# Shaping a minibinder against an autoinducer binding protein

The target was an autoinducer binding domain-containing protein from Yoonia sp., possibly just one domain of it: MDSAKFNLTSALSEFKDRSISGYAMGLQISFTTPTYFFQSYPRPWLEHYSKNGLLVQDPTVSWCFENIGVRRWSDIDDPAGVLAQAADYGMRYGFVYATTTAGSHSMSGFARPDREFSDKEIEELVARFEAMHVATADQAALDPEIVVQLQKMSIIVAHPAS

The starting design was an 82-residue minibinder: SDDDLTIDVSIYVNPFEEDDDEYEAFINAVANVRYKGKVYKVNTYVHKKVKKKFDDYDDMAEYYWNLVKDKLIEAIKEELGL

The target's site included a helical face running from Arg43 to Lys51, nearby Leu55 and Val56, and a loop near the C terminus. The binder met it with three strands. All the structures and binding verdicts here were computed, not measured. A script chose the substitutions, and each mutant was built on and compared with the current lead, initially the starting design.

## The binder's sheet

In the V13P mutant, predicted recognition of the target was poorer. Val13, in strand 1, had only grazed the target's Ile155, yet proline left no reliable pose. Proline lacks a backbone NH, which may have hindered strand pairing here.

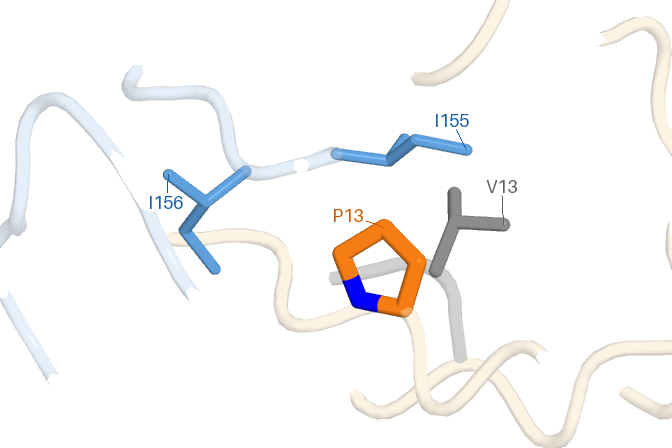
V13P near the target's Ile155 and Ile156, with the old side chain gray, the new one orange and target residues blue. Dashes in these pictures mark polar contacts in a single prediction; only those that persist from model to model count as bonds in the text.

With Y45M, modelled binding deteriorated. Tyr45, in strand 3, had rested against the target's Ser50 and Lys51, and the methionine mutant could not be placed confidently. A flexible chain was probably a poor substitute for a flat ring on this helix surface.

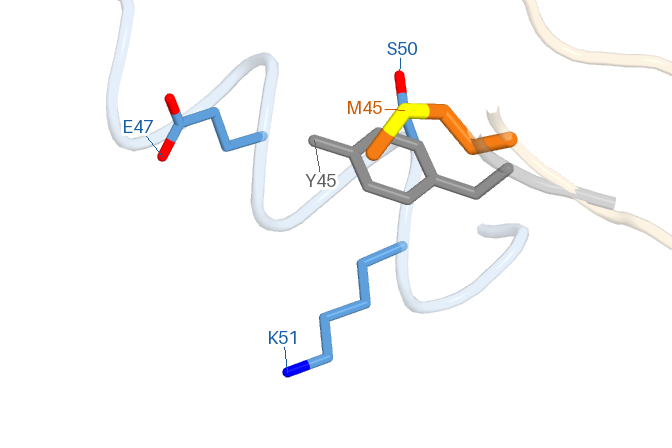
Y45M with the target's Glu47, Ser50 and Lys51.

## The start of strand 1

V9P was predicted to be strongly affinity-enhancing and became the current lead. Valine had merely brushed the target's Ala158 and His159, whereas Pro9 made a backbone hydrogen bond to His159 and packed against Pro160. The binder's Ser10 also gained a hydrogen bond to the target's Thr33, although Glu24 lost its salt bridge to Arg43 and Phe26 left Leu46. Proline's rigidity may have set the backbone in a shape that suited the loop.

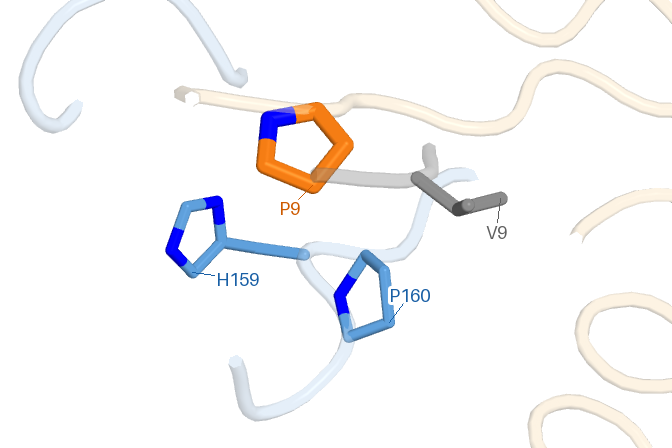
V9P with the target's His159 and Pro160.

S10E made predicted recognition much poorer. Ser10 had packed against and hydrogen-bonded to the target's Thr33, and glutamate left no convincing pose. A long, charged side chain probably fitted badly there.

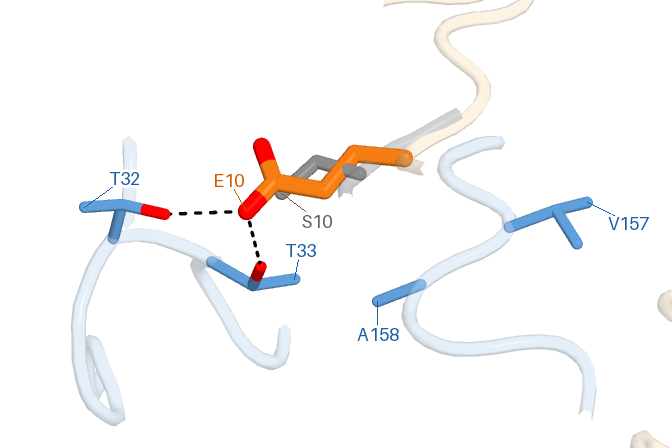
S10E with the target's Thr32, Thr33, Val157 and Ala158.

With S10T and Y63L together, computed binding improved, and both entered the current lead. Thr10 kept serine's contacts with the target's Thr33, while position 63, in the binder's helix, made no lasting target contact either way. The binder's Tyr12 gained packing on Phe37, and its Tyr57 packed on Ile156 and hydrogen-bonded to the Ile155 backbone. Threonine keeps the hydroxyl and suits strands, but neither substitution could be credited alone.

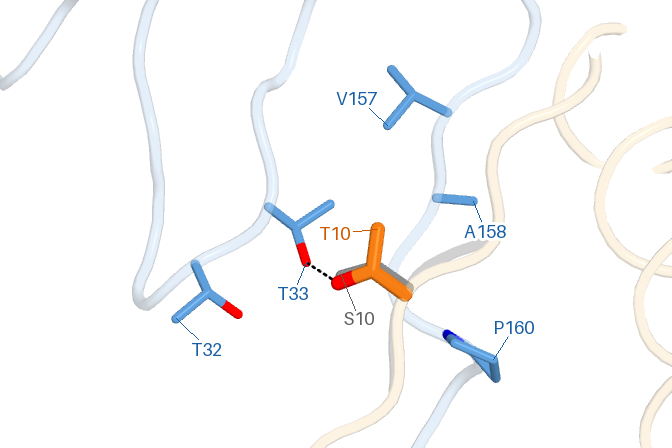
S10T with the target's Thr32, Thr33, Val157, Ala158 and Pro160.

The D8Y and E17Q mutant was classed as affinity-reducing in the prediction. Asp8 had hydrogen-bonded to the target's Thr32 and His159, while tyrosine found no steady partner. Glu17 had formed a salt bridge with the target's Arg43, while neutral glutamine only skimmed Lys152. The binder's Thr10 also moved from Thr33 to His159, which lost its bond to Pro9. Removing either acid could have caused the decline.

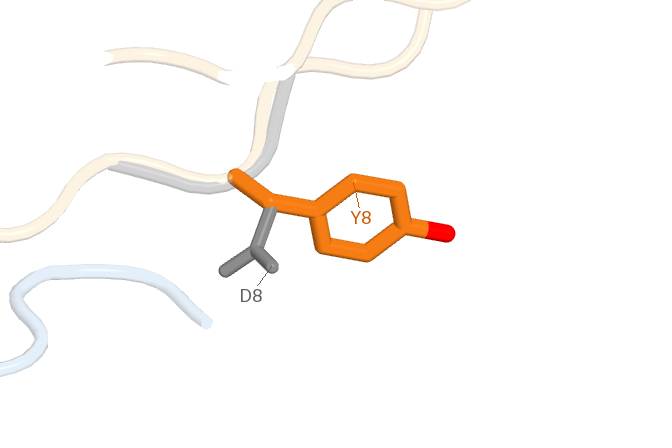
D8Y, with the old binder laid onto the new pose and no target residue close enough to draw.

## Strands 2 and 3 and the binder's helix

In the N28S and A31S mutant, predicted recognition was far poorer, with no dependable pose. Both positions lay in strand 2. Asn28 had hydrogen-bonded to the target's Ser50, including its backbone, while Ala31 had no regular contact. Serine may have been too short to replace the amide, though the pairing left the cause uncertain.

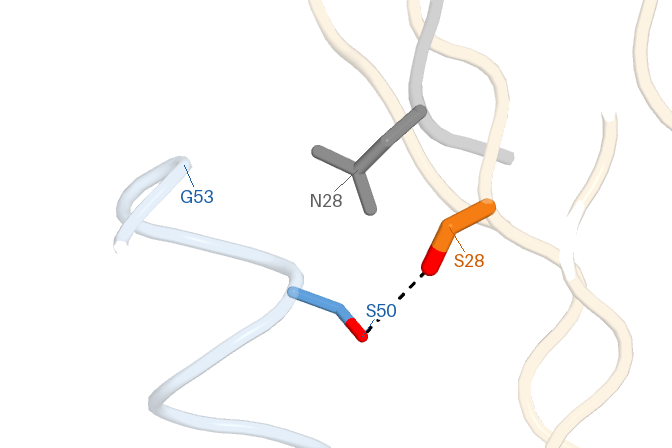
N28S with the target's Ser50 and Gly53.

With K41Q and Y64L, modelled binding deteriorated sharply. Lys41, in strand 3, had packed on the target's Val56, and Tyr64, in the binder's helix, on Ile156. The mutant could not be placed with confidence, and either substitution might have removed useful nonpolar contact.

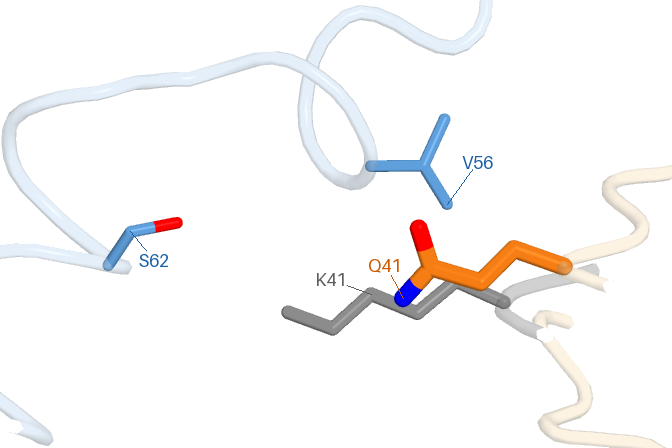
K41Q with the target's Val56 and Ser62.

## The far end of strand 1

P15E was predicted to be affinity-enhancing and joined the current lead. Pro15 had lightly touched the target's Ile155, Glu15 had no persistent partner, and the binder's Phe26 lost its packing on Ser50. These contacts did not explain the gain.

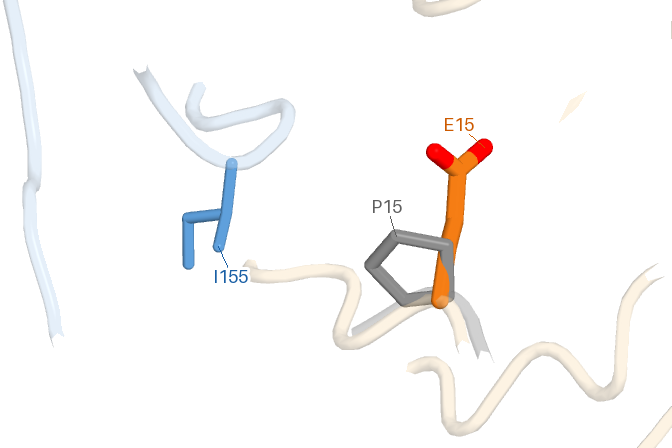
P15E beside the target's Ile155.

F16R left predicted recognition much poorer. Phe16 had packed on the target's Arg43 and Leu46. Arginine still touched Arg43, but brought a like charge close and lost Leu46. The binder's Glu18 also lost its salt bridge to Arg43, and Asn28 its hydrogen bonds to Ser50. Repulsion and the missing ring plausibly both contributed.

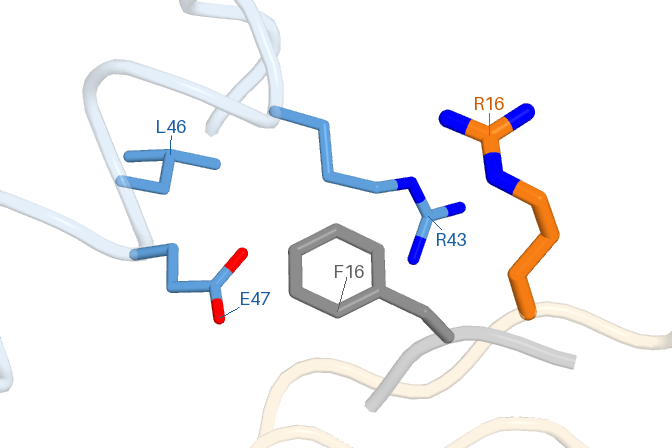
F16R with the target's Arg43, Leu46 and Glu47.

## Around the target's Ile156 and Ser50

With Y64E, computed binding fell steeply. Tyr64 had covered the target's Ile156, whereas glutamate just grazed Val157. The pose shifted: the binder's Ile11 paired with Val157, while Asp8 and Pro9 lost their hold on His159 and Pro160. A charged group was probably a poor partner for isoleucine's greasy side chain.

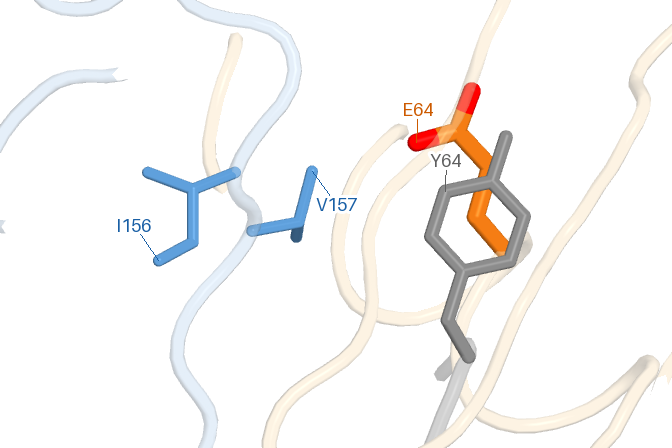
Y64E with the target's Ile156 and Val157.

I27Y came out as strongly affinity-reducing in the model. Both residues, in strand 2, made only glancing contact with the target's Ser50, so local contacts did not explain the loss. Farther away, the binder's Ile11 switched its backbone pairing from Ala158 to Val157, and Pro9 left Pro160. The larger ring may have acted indirectly, through the binder's fold.

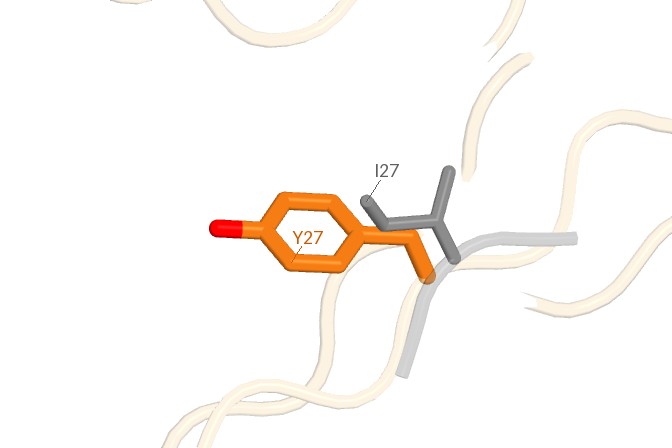
I27Y, with no target residue close enough to draw.

## The middle of strand 1

In the I11V and N32A mutant, predicted recognition was intact, and the current lead stayed in place. Val11 kept isoleucine's packing and backbone hydrogen bond with the target's Ala158, as might be expected of another β-branched residue. In strand 2, alanine gave up only Asn32's faint contact with the target's Thr32.

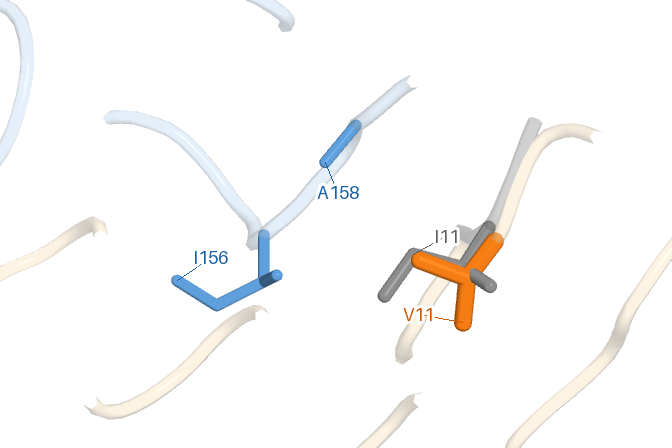
I11V with the target's Ile156 and Ala158.

With Y12I, modelled binding was essentially unchanged, and the substitution was not kept. Tyr12 had packed against the target's Pro34, Phe37, Leu55, Ile155 and Val157, while isoleucine only brushed Leu55 and Ile155 through Val157. The ring's broad contact was apparently dispensable, at least with another hydrophobic residue in its place.

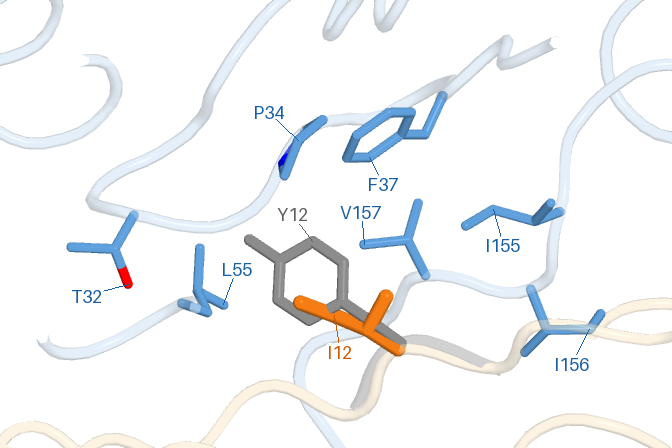
Y12I with the target's Thr32, Pro34, Phe37, Leu55, Ile155, Ile156 and Val157.

## The target's His159 loop and helical face

The combination of D8E and N28Q was predicted to be affinity-reducing. Asp8's hydrogen bond to the target's His159 gave way to slight contact with Phe31 and His159. Gln28 still packed on the target's Ser50 but lost asparagine's hydrogen bonds. Each substitution added a methylene to the same chemical group, suggesting that reach mattered at one or both positions.

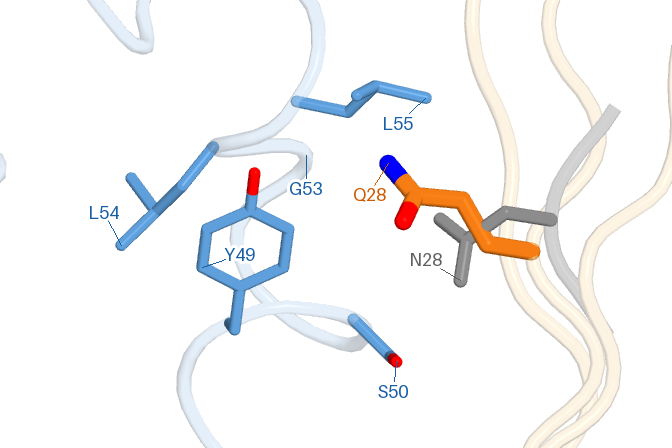
N28Q with the target's Tyr49, Ser50, Gly53, Leu54 and Leu55.

In the F16E mutant, predicted recognition was far poorer. Glutamate formed a salt bridge with the target's Arg43, but sat near the like-charged Glu47 and lost phenylalanine's packing on Arg43 and Leu46. The binder's Glu18 lost its own bridge to Arg43, and Asn28 a hydrogen bond to Ser50. Since both charges had fared badly at position 16, nonpolar packing seemed to be what counted.

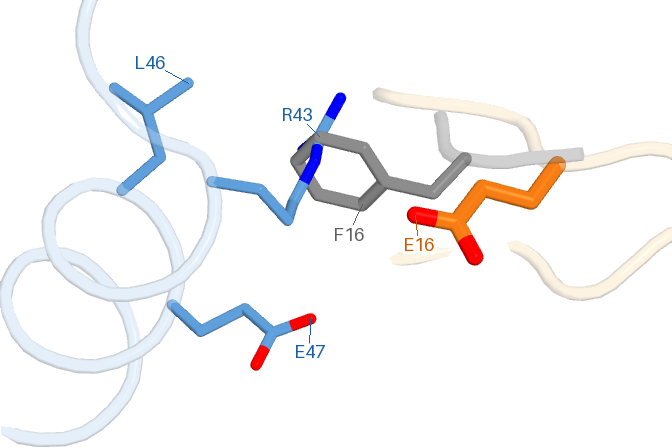
F16E with the target's Arg43, Leu46 and Glu47.

With F16A and N28A, computed binding deteriorated severely, and no trustworthy pose emerged. The alanines removed both the ring that lay on the target's Arg43 and Leu46 and the amide that bonded to Ser50. This fitted the earlier losses at these positions, without showing which mattered more.

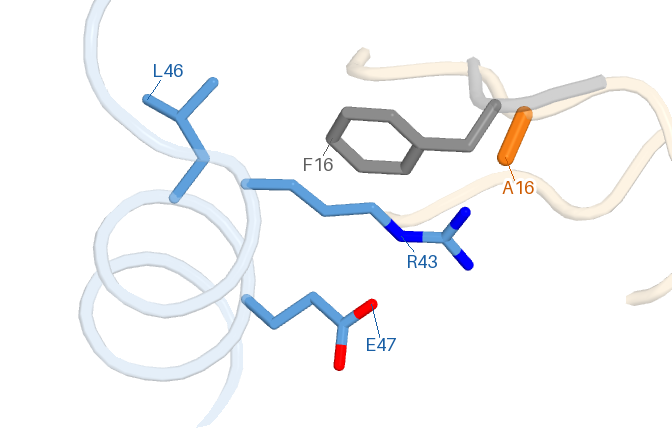
F16A with the target's Arg43, Leu46 and Glu47, the mutant laid onto the earlier design's pose.

The D8H and P9I mutant was classed as affinity-reducing by prediction. His8 packed on the target's Phe31 instead of hydrogen-bonding to His159. Ile9 touched His159 but lost proline's backbone bond to it and the packing on Pro160. The binder's Ile11 again slipped from Ala158 to Val157, so one or both substitutions probably disturbed the strand's alignment.

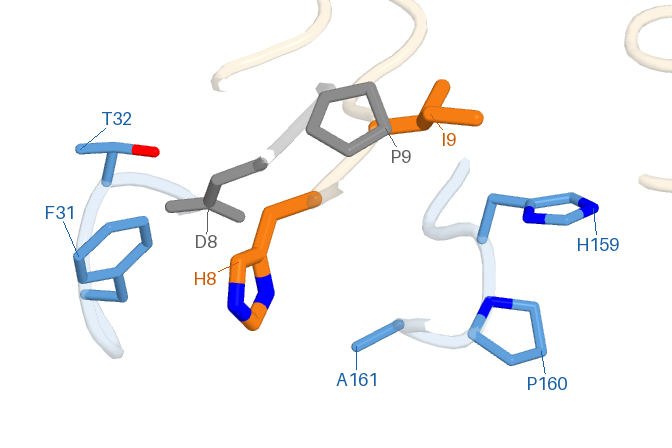
P9I and D8H with the target's Phe31, Thr32, His159, Pro160 and Ala161.

## What this target wants

The best design carried V9P, S10T, P15E and Y63L. It had a confidently modelled interface and was predicted to bind far better than the start.

Its sequence was: SDDDLTIDPTIYVNEFEEDDDEYEAFINAVANVRYKGKVYKVNTYVHKKVKKKFDDYDDMAELYWNLVKDKLIEAIKEELGL

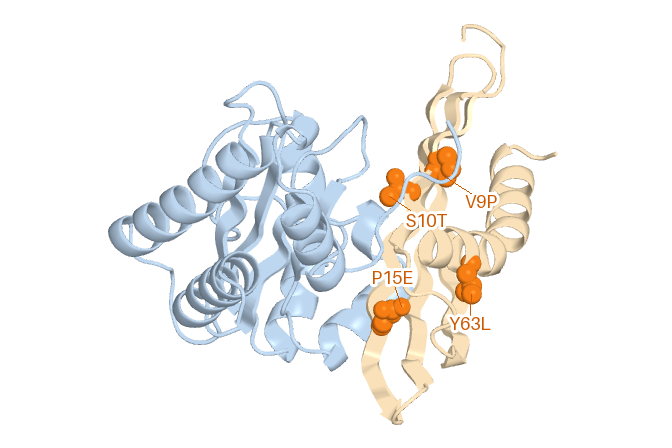
The final complex, with the target pale blue, the binder pale orange and side chains that differ from the start as orange spheres.

The predictions favored a binder strand aligned with the target's C-terminal loop, with Pro9 against His159 and Pro160, Ile11 paired with Ala158, and Val13 with Ile156. They favored a small hydroxyl side chain at position 10, facing Thr33, and an aromatic at 64 over Ile156. Asp8 also appeared useful, though it was only ever changed alongside other positions.

Against the target's helical face, the predictions favored Phe16 on Arg43 and Leu46, and Tyr45 on Ser50 and Lys51. Asn28's short amide seemed to suit Ser50, again on evidence from paired substitutions only.

Binder positions 11 and 12 tolerated smaller hydrophobic residues, and position 15 did better with glutamate than proline. The substitutions to avoid, as modelled, were proline at 13, glutamate at 10 or 64, either charge at 16, methionine at 45 and tyrosine at 27.